# Editing a nanobody against a stress-response barrel protein

The surface covered by this nanobody consisted of two helical stretches and a loop on a stress-response A/B barrel domain-containing protein from Mycena citricolor.

Target sequence: MALTHVVSFKFKSAVTEAQRQEIYESQLALATRCLSAAPESKPYIHSVVGGPNLSAEGYDKGNDFAFVMVFNSMQDFNYYDKSDPVHGAFRTRVLPLLEDAFVFDFVA

Starting nanobody: QVQLQESGGGLEQAGDSLRLSCAASGLTSSNYVSGWFRQAPGKEREFVAYIFWDDGSTYYTNSVKGRFTISRDNAKNTVYLQMNSLKPEDTAVYYCARDVLDDSSDPNSPKHYWGQGTQVTVSS

This is the structural model for those sequences.
């Protein structure tokens, strides 16, 4: 069953526009840079889409970007979350730059 | 015909250094990512390190961070693993892997190749 992983970032005020752009591009690149465990070692994320916040309704919590990632299975998501070295390095780089984040996961 | 050939394995003592090489031949497509994996007796093959060819970004499993360095030489189409501060736990057959893009340049459908493996043994 496919898992949909919704994530949105709010950057600390000191984070520069160049840093924000680099993180945005790096999140999108996870679609091709995250590789499944040996022996297959191939891209396994079904899709990653995202963009800057265009909402004007006042309910965005000040978040800067949002992303929707689709995984083909819970097993793939668990590997992504717990074991994937590319995602792990990305998380380590991003977390210190965030004031807040929103994450919501559901099966569809 | 694509072939990956590892070299540089051997018997070392704890604390020593060793450099593995992985040369590719027969490639007609663009390199995407190269990696090193290892398999200890009775264990599954595990990820050690990746390098992406476009920007040189590197990634490591936690147990080798700070001790191992993956690198590439574009001109020689070769990938290296510099292994410093070796430990007995590093004993394994080391395999290189290479993902390449075919003529379609589709990063979601790369071709995946394995080398034959080279033994690294580290005594205490």
């Amino acid at each position: 069953m496919a898992l949909t992983h919704v994530v949105s970032f709010k950057f600390k005020s000191a984070v520069t526009e160049a840093q924000r752009q680099e993180i945005y591009e790096s999140q999108l690149a996870l679609a091709t840079r995250c590789l499944s465990a040996a022996p297959e070692s191939k891209p396994y994320i079904h899709s990653v889409v995202g963009g800057p916040n265009l909402s004007a309704e006042g309910y965005d919590k000040g978040n800067d970007f949002a992303f929707v990632m689709v995984f083909n299975s819970m097993q793939d998501f668990n590997y992504y979350d717990k074991s994937d070295p590319v995602h792990g390095a990305f998380r380590t780089r991003v977390l210190p730059l965030l004031e807040d984040a929103f994450v919501f996961d559901f099966v569809a | 015909q694509v072939q990956l050939q590892e070299s540089g394995g051997g018997l070392e003592q704890a604390g020593d250094s060793l450099r593995l090489s992985c040369a590719a031949s027969g490639l007609t497509s663009s390199n995407y990512v190269s990696g090193w994996f290892r398999q200890a007796p009775g264990k599954e093959r595990e990820f050690v390190a990746y390098i992406f060819w476009d920007d040189g970004s590197t990634y490591y499993t936690n147990s080798v961070k700070g001790r191992f360095t993956i690198s590439r030489d574009n001109a020689k189409n070769t990938v290296y693993l510099q292994m410093n501060s070796l430990k007995p736990e590093d004993t394994a057959v080391y395999y290189c892997a290479r993902d390449v893009l075919d003529d379609s340049s589709d990063p979601n459908s790369p071709k995946h190749y394995w080398g034959q493996g080279t033994q690294v043994t580290v005594s205490s």

The target's helices presented Thr32 and Arg33 in one stretch and Pro85, Val86 and Ala89 in the other, while the loop ran from Leu35 to Pro43. Numbering is sequential along each chain and follows no antibody scheme. Each round edited the baseline, meaning the best design so far. All structures and outcomes here were predicted by computation, and none was checked in the laboratory.

## Round 1

D55Q, in CDR2, was expected to make a much weaker binder. The binder's Asp55 had formed a salt bridge with target Arg33, and with glutamine the complex could not be modelled reliably. Glutamine is both neutral and longer, and either difference might have mattered.

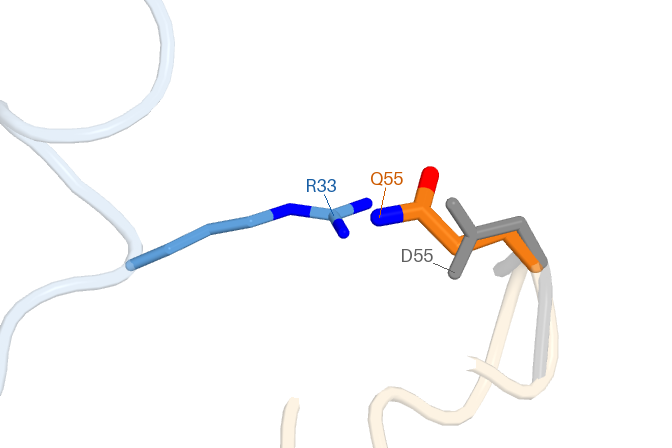
D55Q overlaid on the earlier pose near target Arg33, with the old side chain gray, the new one orange and target residues blue. These views use one predicted model apiece and draw its polar contacts as dashes; the text follows the consensus of the predictions, so the two can differ.

## Round 2

Y59V/D99G gave an expected stronger binder and became the baseline. In CDR2, Val59 kept the tyrosine's contacts with target Pro85 and Val86 but lost Ala89. In CDR3, Gly99 gave up the aspartate's marginal contact with target Leu35 and Ser41.

Elsewhere, binder Tyr50 reached target Val86, and binder His112 hydrogen-bonded to the backbone of target Ser41. Smaller side chains may have let the surfaces settle together, though neither edit was tested alone.

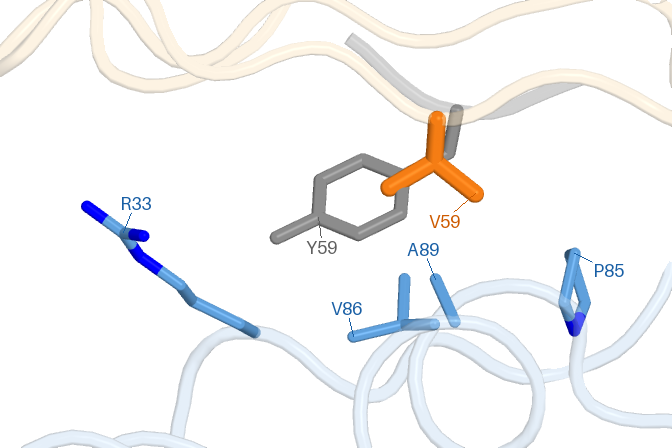
Y59V with target Arg33, Pro85, Val86 and Ala89.

## Round 3

With F52Y/D55T, a far weaker binder was expected. Both CDR2 residues had engaged target Arg33: Phe52 lay against it and Val86, while Asp55 paired with its charge. No dependable arrangement emerged, so the added hydroxyl and the missing carboxylate could not be judged separately.

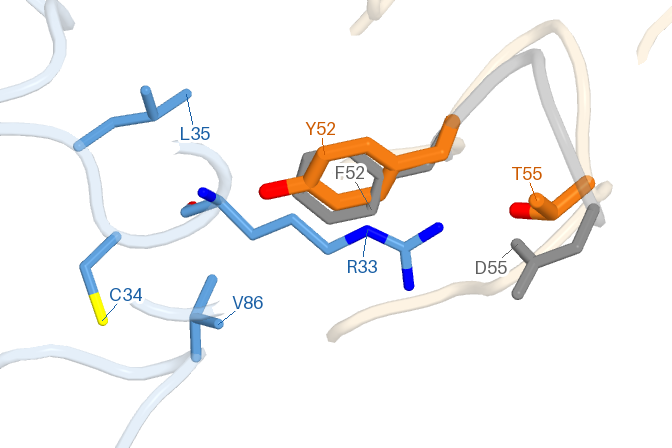
F52Y/D55T overlaid on the earlier pose near target Arg33, Leu35 and Val86.

## Round 4

D54Y/P107Y was also expected to be a much weaker binder, with no credible binding mode. It removed the salt bridge from binder Asp54 to target Arg33 and replaced a rigid CDR3 proline that had no consistent target contact. Lost charge pairing or an altered loop shape could have been responsible.

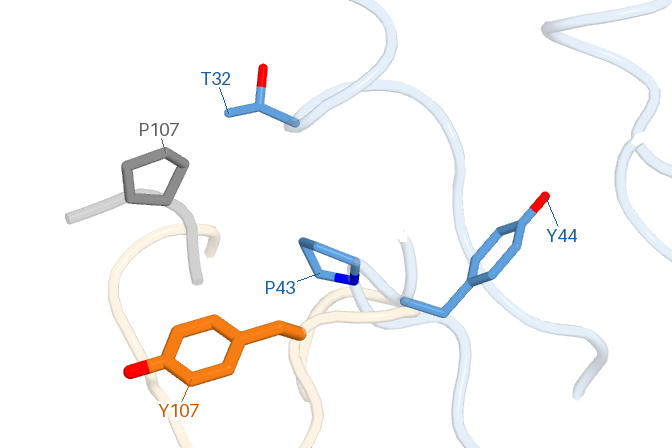
P107Y overlaid on the earlier pose near target Thr32, Pro43 and Tyr44.

## Round 5

The single edit Y50I produced a far weaker expected binder. Tyr50, in CDR2, had spanned target Leu35 and Val86, linking the loop to a helix. Isoleucine left the docking uncertain, suggesting that hydrophobicity without the ring's reach was insufficient.

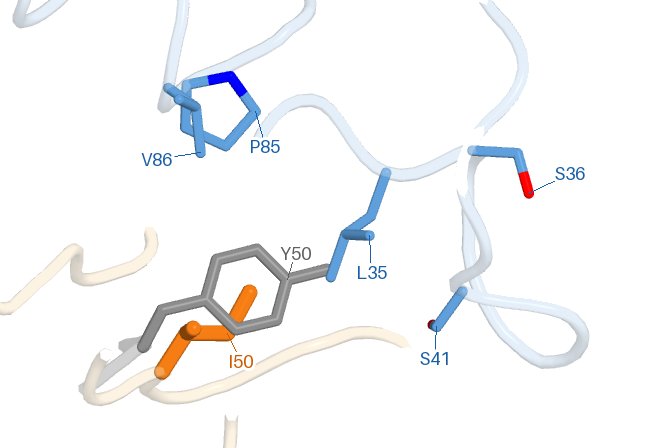
Y50I with target Leu35, Ser41, Pro85 and Val86.

## Round 6

A much weaker binder was expected from D55N/V59F. It neutralized a partner of target Arg33 and put a bulky ring where binder Val59 had met target Pro85 and Val86. The complex was too uncertain to show which edit mattered.

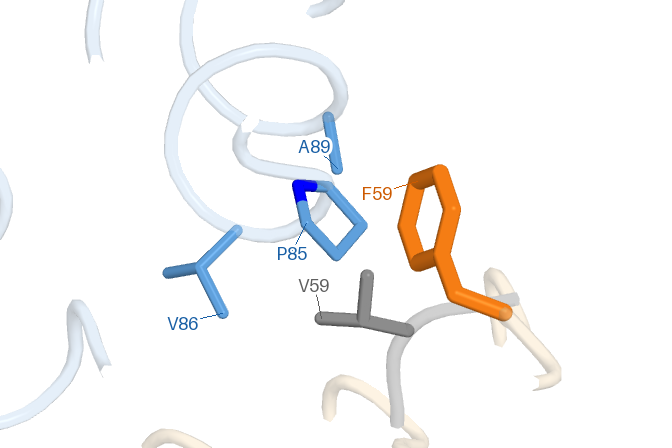
V59F with target Pro85, Val86 and Ala89.

## Round 7

V59L/P107F was expected to yield a far weaker binder, again without a trustworthy structure. Leucine lengthened the binder side chain facing target Pro85 and Val86. As in round 4, binder Pro107 was replaced too, so its backbone constraint may have mattered despite its lack of steady contacts.

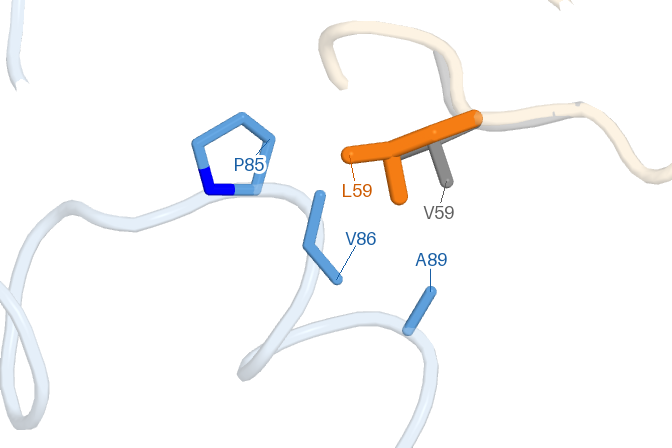
V59L overlaid on the earlier pose near target Pro85, Val86 and Ala89.

## Round 8

G99V/H112T, both in CDR3, made an expected stronger binder and was carried forward. Val99 rested against target Leu35, which glycine had not reached. Thr112 kept the hydrogen bond to the backbone of target Ser41 and added one to that of Glu40, while giving up histidine's packing against Ser41 and Lys42.

Binder Leu101 also gained target Pro43, and binder Phe52 lost Val86. The new nonpolar contacts and the backbone bond could each have helped.

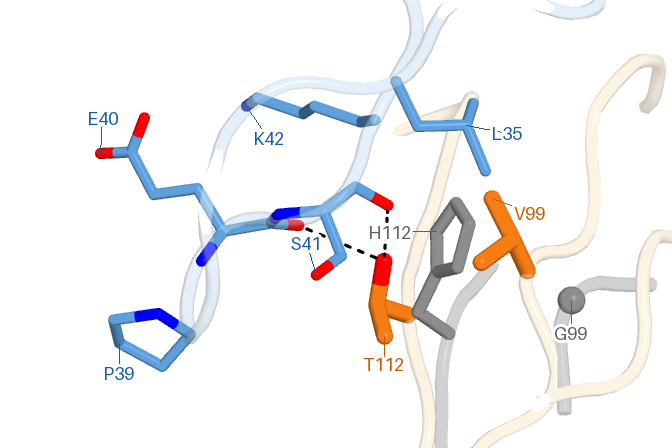
G99V/H112T with target Leu35, Glu40, Ser41 and Lys42.

## Round 9

After V99L, the binder was expected to be weaker. Leu99 touched target Ser41 as well as Leu35, and binder Tyr32 gained a hydrogen bond to target Thr32. However, binder Leu101 left target Pro43, and binder Thr112 and Trp114 lost their bonds to the backbone of target Ser41 and Pro39. The longer side chain may have nudged the target's loop away.

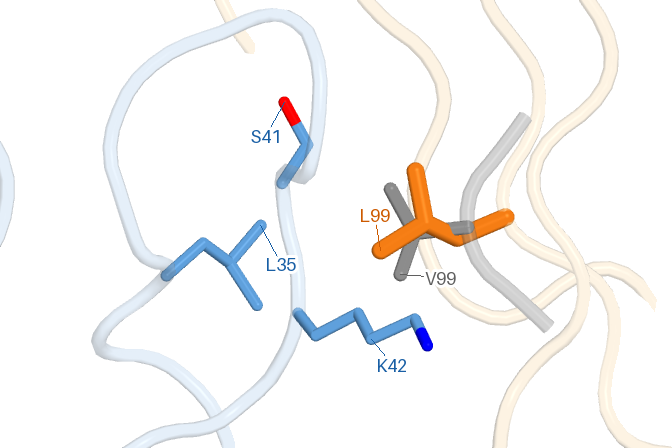
V99L with target Leu35, Ser41 and Lys42.

## Round 10

F52S/T112N was expected to be a far weaker binder. Serine removed the binder ring lying against target Arg33, while asparagine replaced the threonine bonded to the backbone of target Glu40 and Ser41. With both sites altered and no reliable complex, the cause remained open.

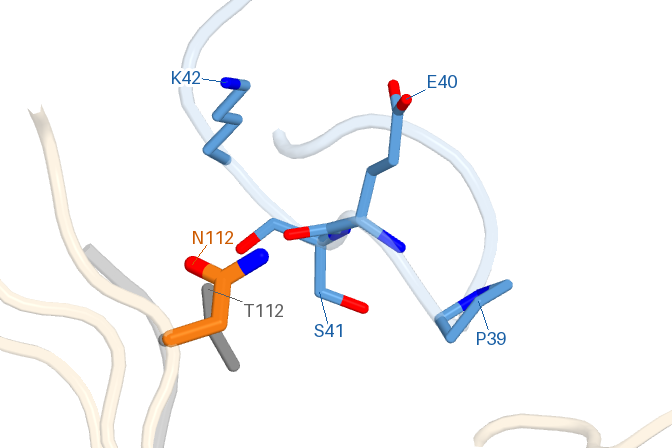
T112N overlaid on the earlier pose near target Pro39, Glu40, Ser41 and Lys42.

## Round 11

For V33I/Y50S, the expectation was a much weaker binder. Binder Val33, in CDR1, and Tyr50 had both touched target Leu35, and the variant found no convincing placement. Losing the Tyr50 ring was a plausible cause given round 5, though Ile33 may have contributed.

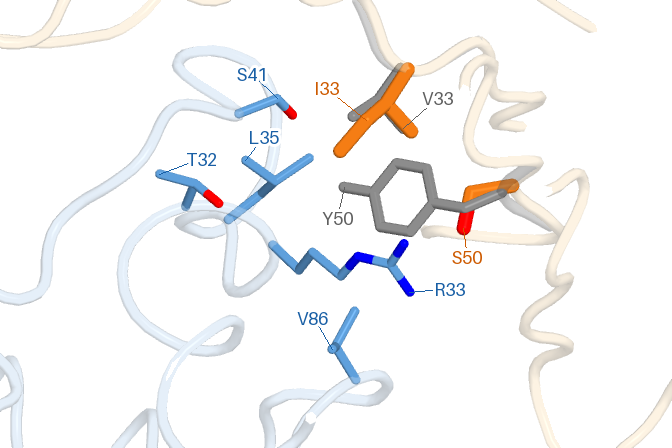
V33I/Y50S overlaid on the earlier pose near target Leu35 and Val86.

## Round 12

F52Q/L101T gave another far weaker expected binder. Polar side chains replaced binder Phe52, against target Arg33, and Leu101, against target Pro43. Both sites offered nonpolar surface, including the arginine's carbon chain, which may explain why no well-defined complex resulted.

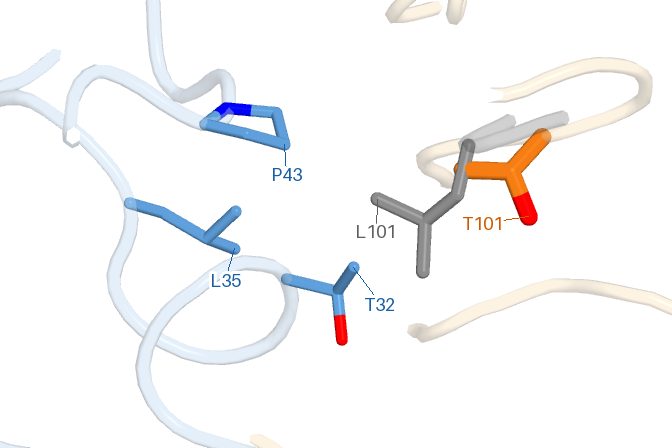
L101T overlaid on the earlier pose near target Thr32, Leu35 and Pro43.

## Round 13

D55N/L101M was expected to bind about as well as the baseline and was not kept. Binder Asn55 hydrogen-bonded to target Arg33 in place of the salt bridge, and Met101 preserved the contact with target Pro43. A neutral residue of aspartate's size was thus tolerated here, pointing toward length in round 1 and V59F in round 6.

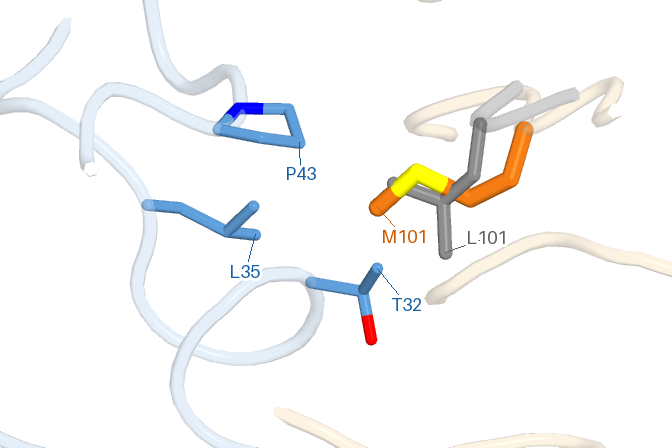
L101M with target Thr32, Leu35 and Pro43.

## Round 14

P110Y, in CDR3, was expected to be a stronger binder and became the baseline. Tyr110 kept the proline's contact with target Pro43 but not Lys42, and aromatic rings often sit well against proline. Binder Tyr32 gained hydrogen bonds and packing with target Thr32, while binder Val99 and Leu101 lost target Leu35 and Pro43. The benefit may therefore have come partly from repositioning.

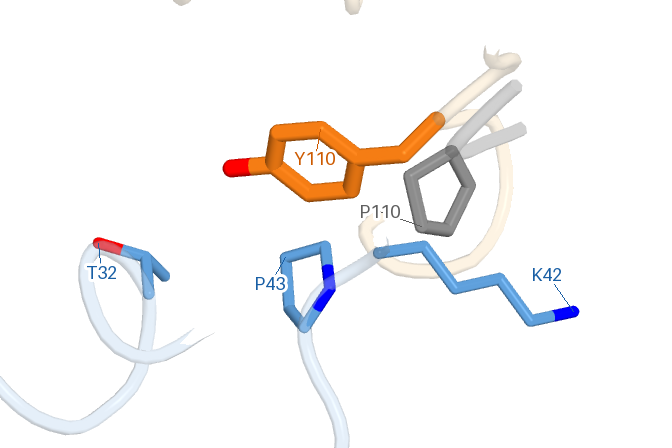
P110Y with target Thr32, Lys42 and Pro43.

## Round 15

Y32F/Y50R led to a weaker expected binder. Binder Phe32 still touched target Thr32 but, lacking a hydroxyl, lost the hydrogen bonds to that residue and to the backbone of Arg33. Binder Arg50 kept target Leu35 and lost Val86. Either loss could have accounted for the decline.

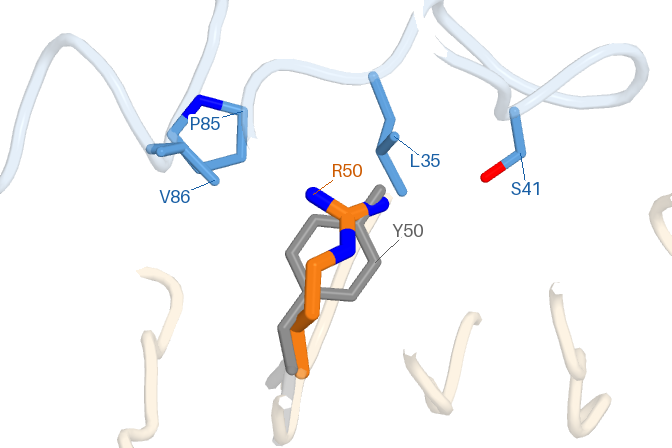
Y50R with target Leu35, Ser41, Pro85 and Val86.

## Round 16

With V33A, a stronger binder was expected, and the edit was kept. This CDR1 residue only grazed target Leu35 before and after, so the contacts did not explain the gain.

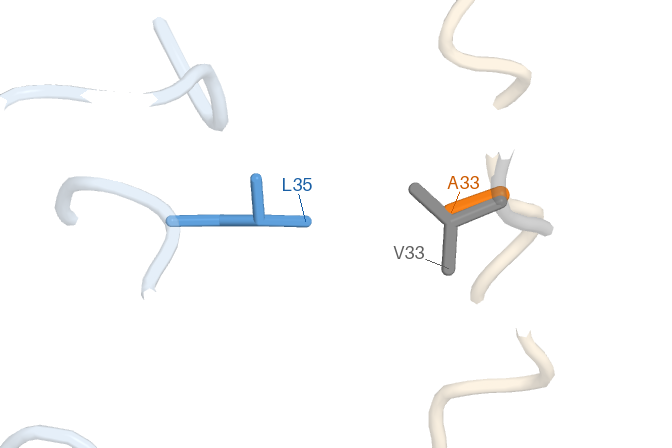
V33A with target Leu35.

## Round 17

Y32N/S57W was expected to make a stronger binder and became the baseline. Binder Asn32 retained only the hydrogen bond to the backbone of target Thr32. In CDR2, Trp57 traded serine's hydrogen bond to target Arg33 for broad contact with Arg33, Val86 and Ala89.

Binder Val59 also reached target Ala89, and Val99 regained Leu35. A large ring bridging both helices was an appealing explanation, but the edits were not separated.

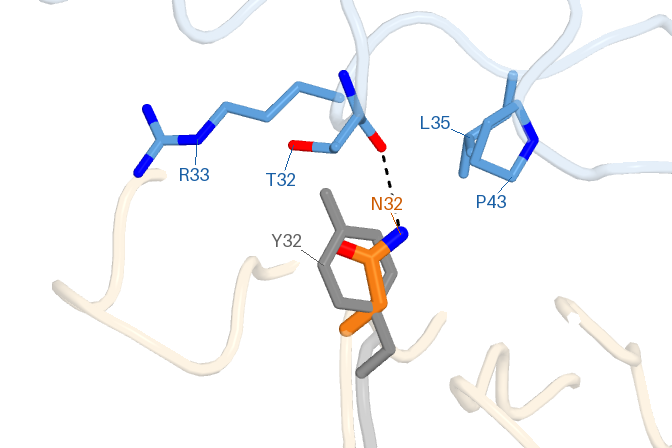
Y32N with target Thr32, Arg33, Leu35 and Pro43.

## Round 18

N32V/V59Y was expected to be a far weaker binder, and its placement was unresolved. Valine's side chain could not hydrogen-bond to target Thr32. Tyr59 had been accommodated in the starting design, but might now have crowded binder Trp57 over target Val86 and Ala89.

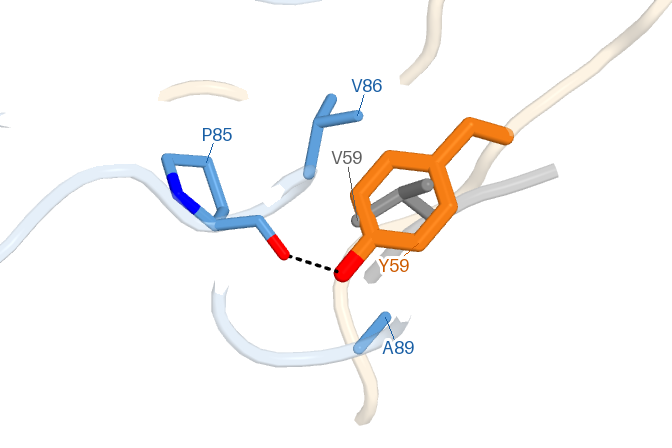
V59Y with target Pro85, Val86 and Ala89.

## The resulting design

The best design came from round 17 and carried Y32N/V33A/S57W/Y59V/D99V/P110Y/H112T. It was expected to be a far stronger binder than the start, and its interface was modelled with confidence.

Final nanobody: QVQLQESGGGLEQAGDSLRLSCAASGLTSSNNASGWFRQAPGKEREFVAYIFWDDGWTVYTNSVKGRFTISRDNAKNTVYLQMNSLKPEDTAVYYCARVVLDDSSDPNSYKTYWGQGTQVTVSS

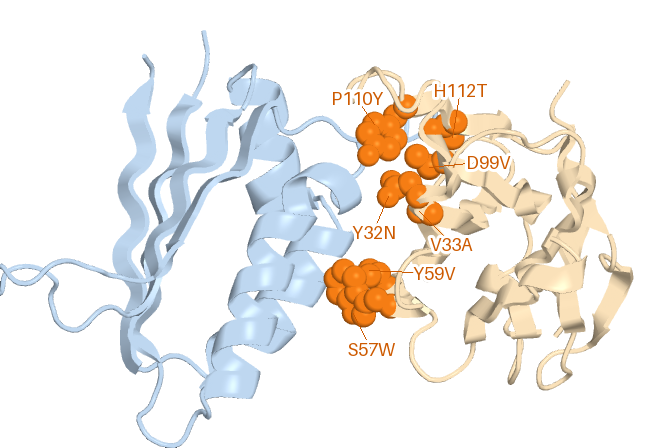
The final complex, with the target pale blue, the binder pale orange and side chains differing from the start as orange spheres.

## What the target wants from a binder

Around target Arg33, the predictions favored short acidic side chains at binder positions 54 and 55, with asparagine tolerated at 55, and the rings of Phe52 and Trp57. Over target Pro85, Val86 and Ala89, they favored nonpolar cover from Trp57, a compact Val59 and framework Phe47, with Tyr50 bridging across to target Leu35.

Along the target's loop, they favored binder Val99 at Leu35, Tyr110 at Pro43, and backbone hydrogen bonds from Thr112 and framework Trp114, with framework Phe37 against Ala38. The favored designs also had a small residue at binder position 33 and a side chain at 32 able to hydrogen-bond to target Thr32.

The predictions argued against isoleucine at binder position 50, glutamine at 55 and leucine at 99. Other replacements of Tyr50, changes to Phe52, Asp54 or Pro107, and enlargement of Val59 also fared poorly, but only in paired edits, so those cautions were less certain.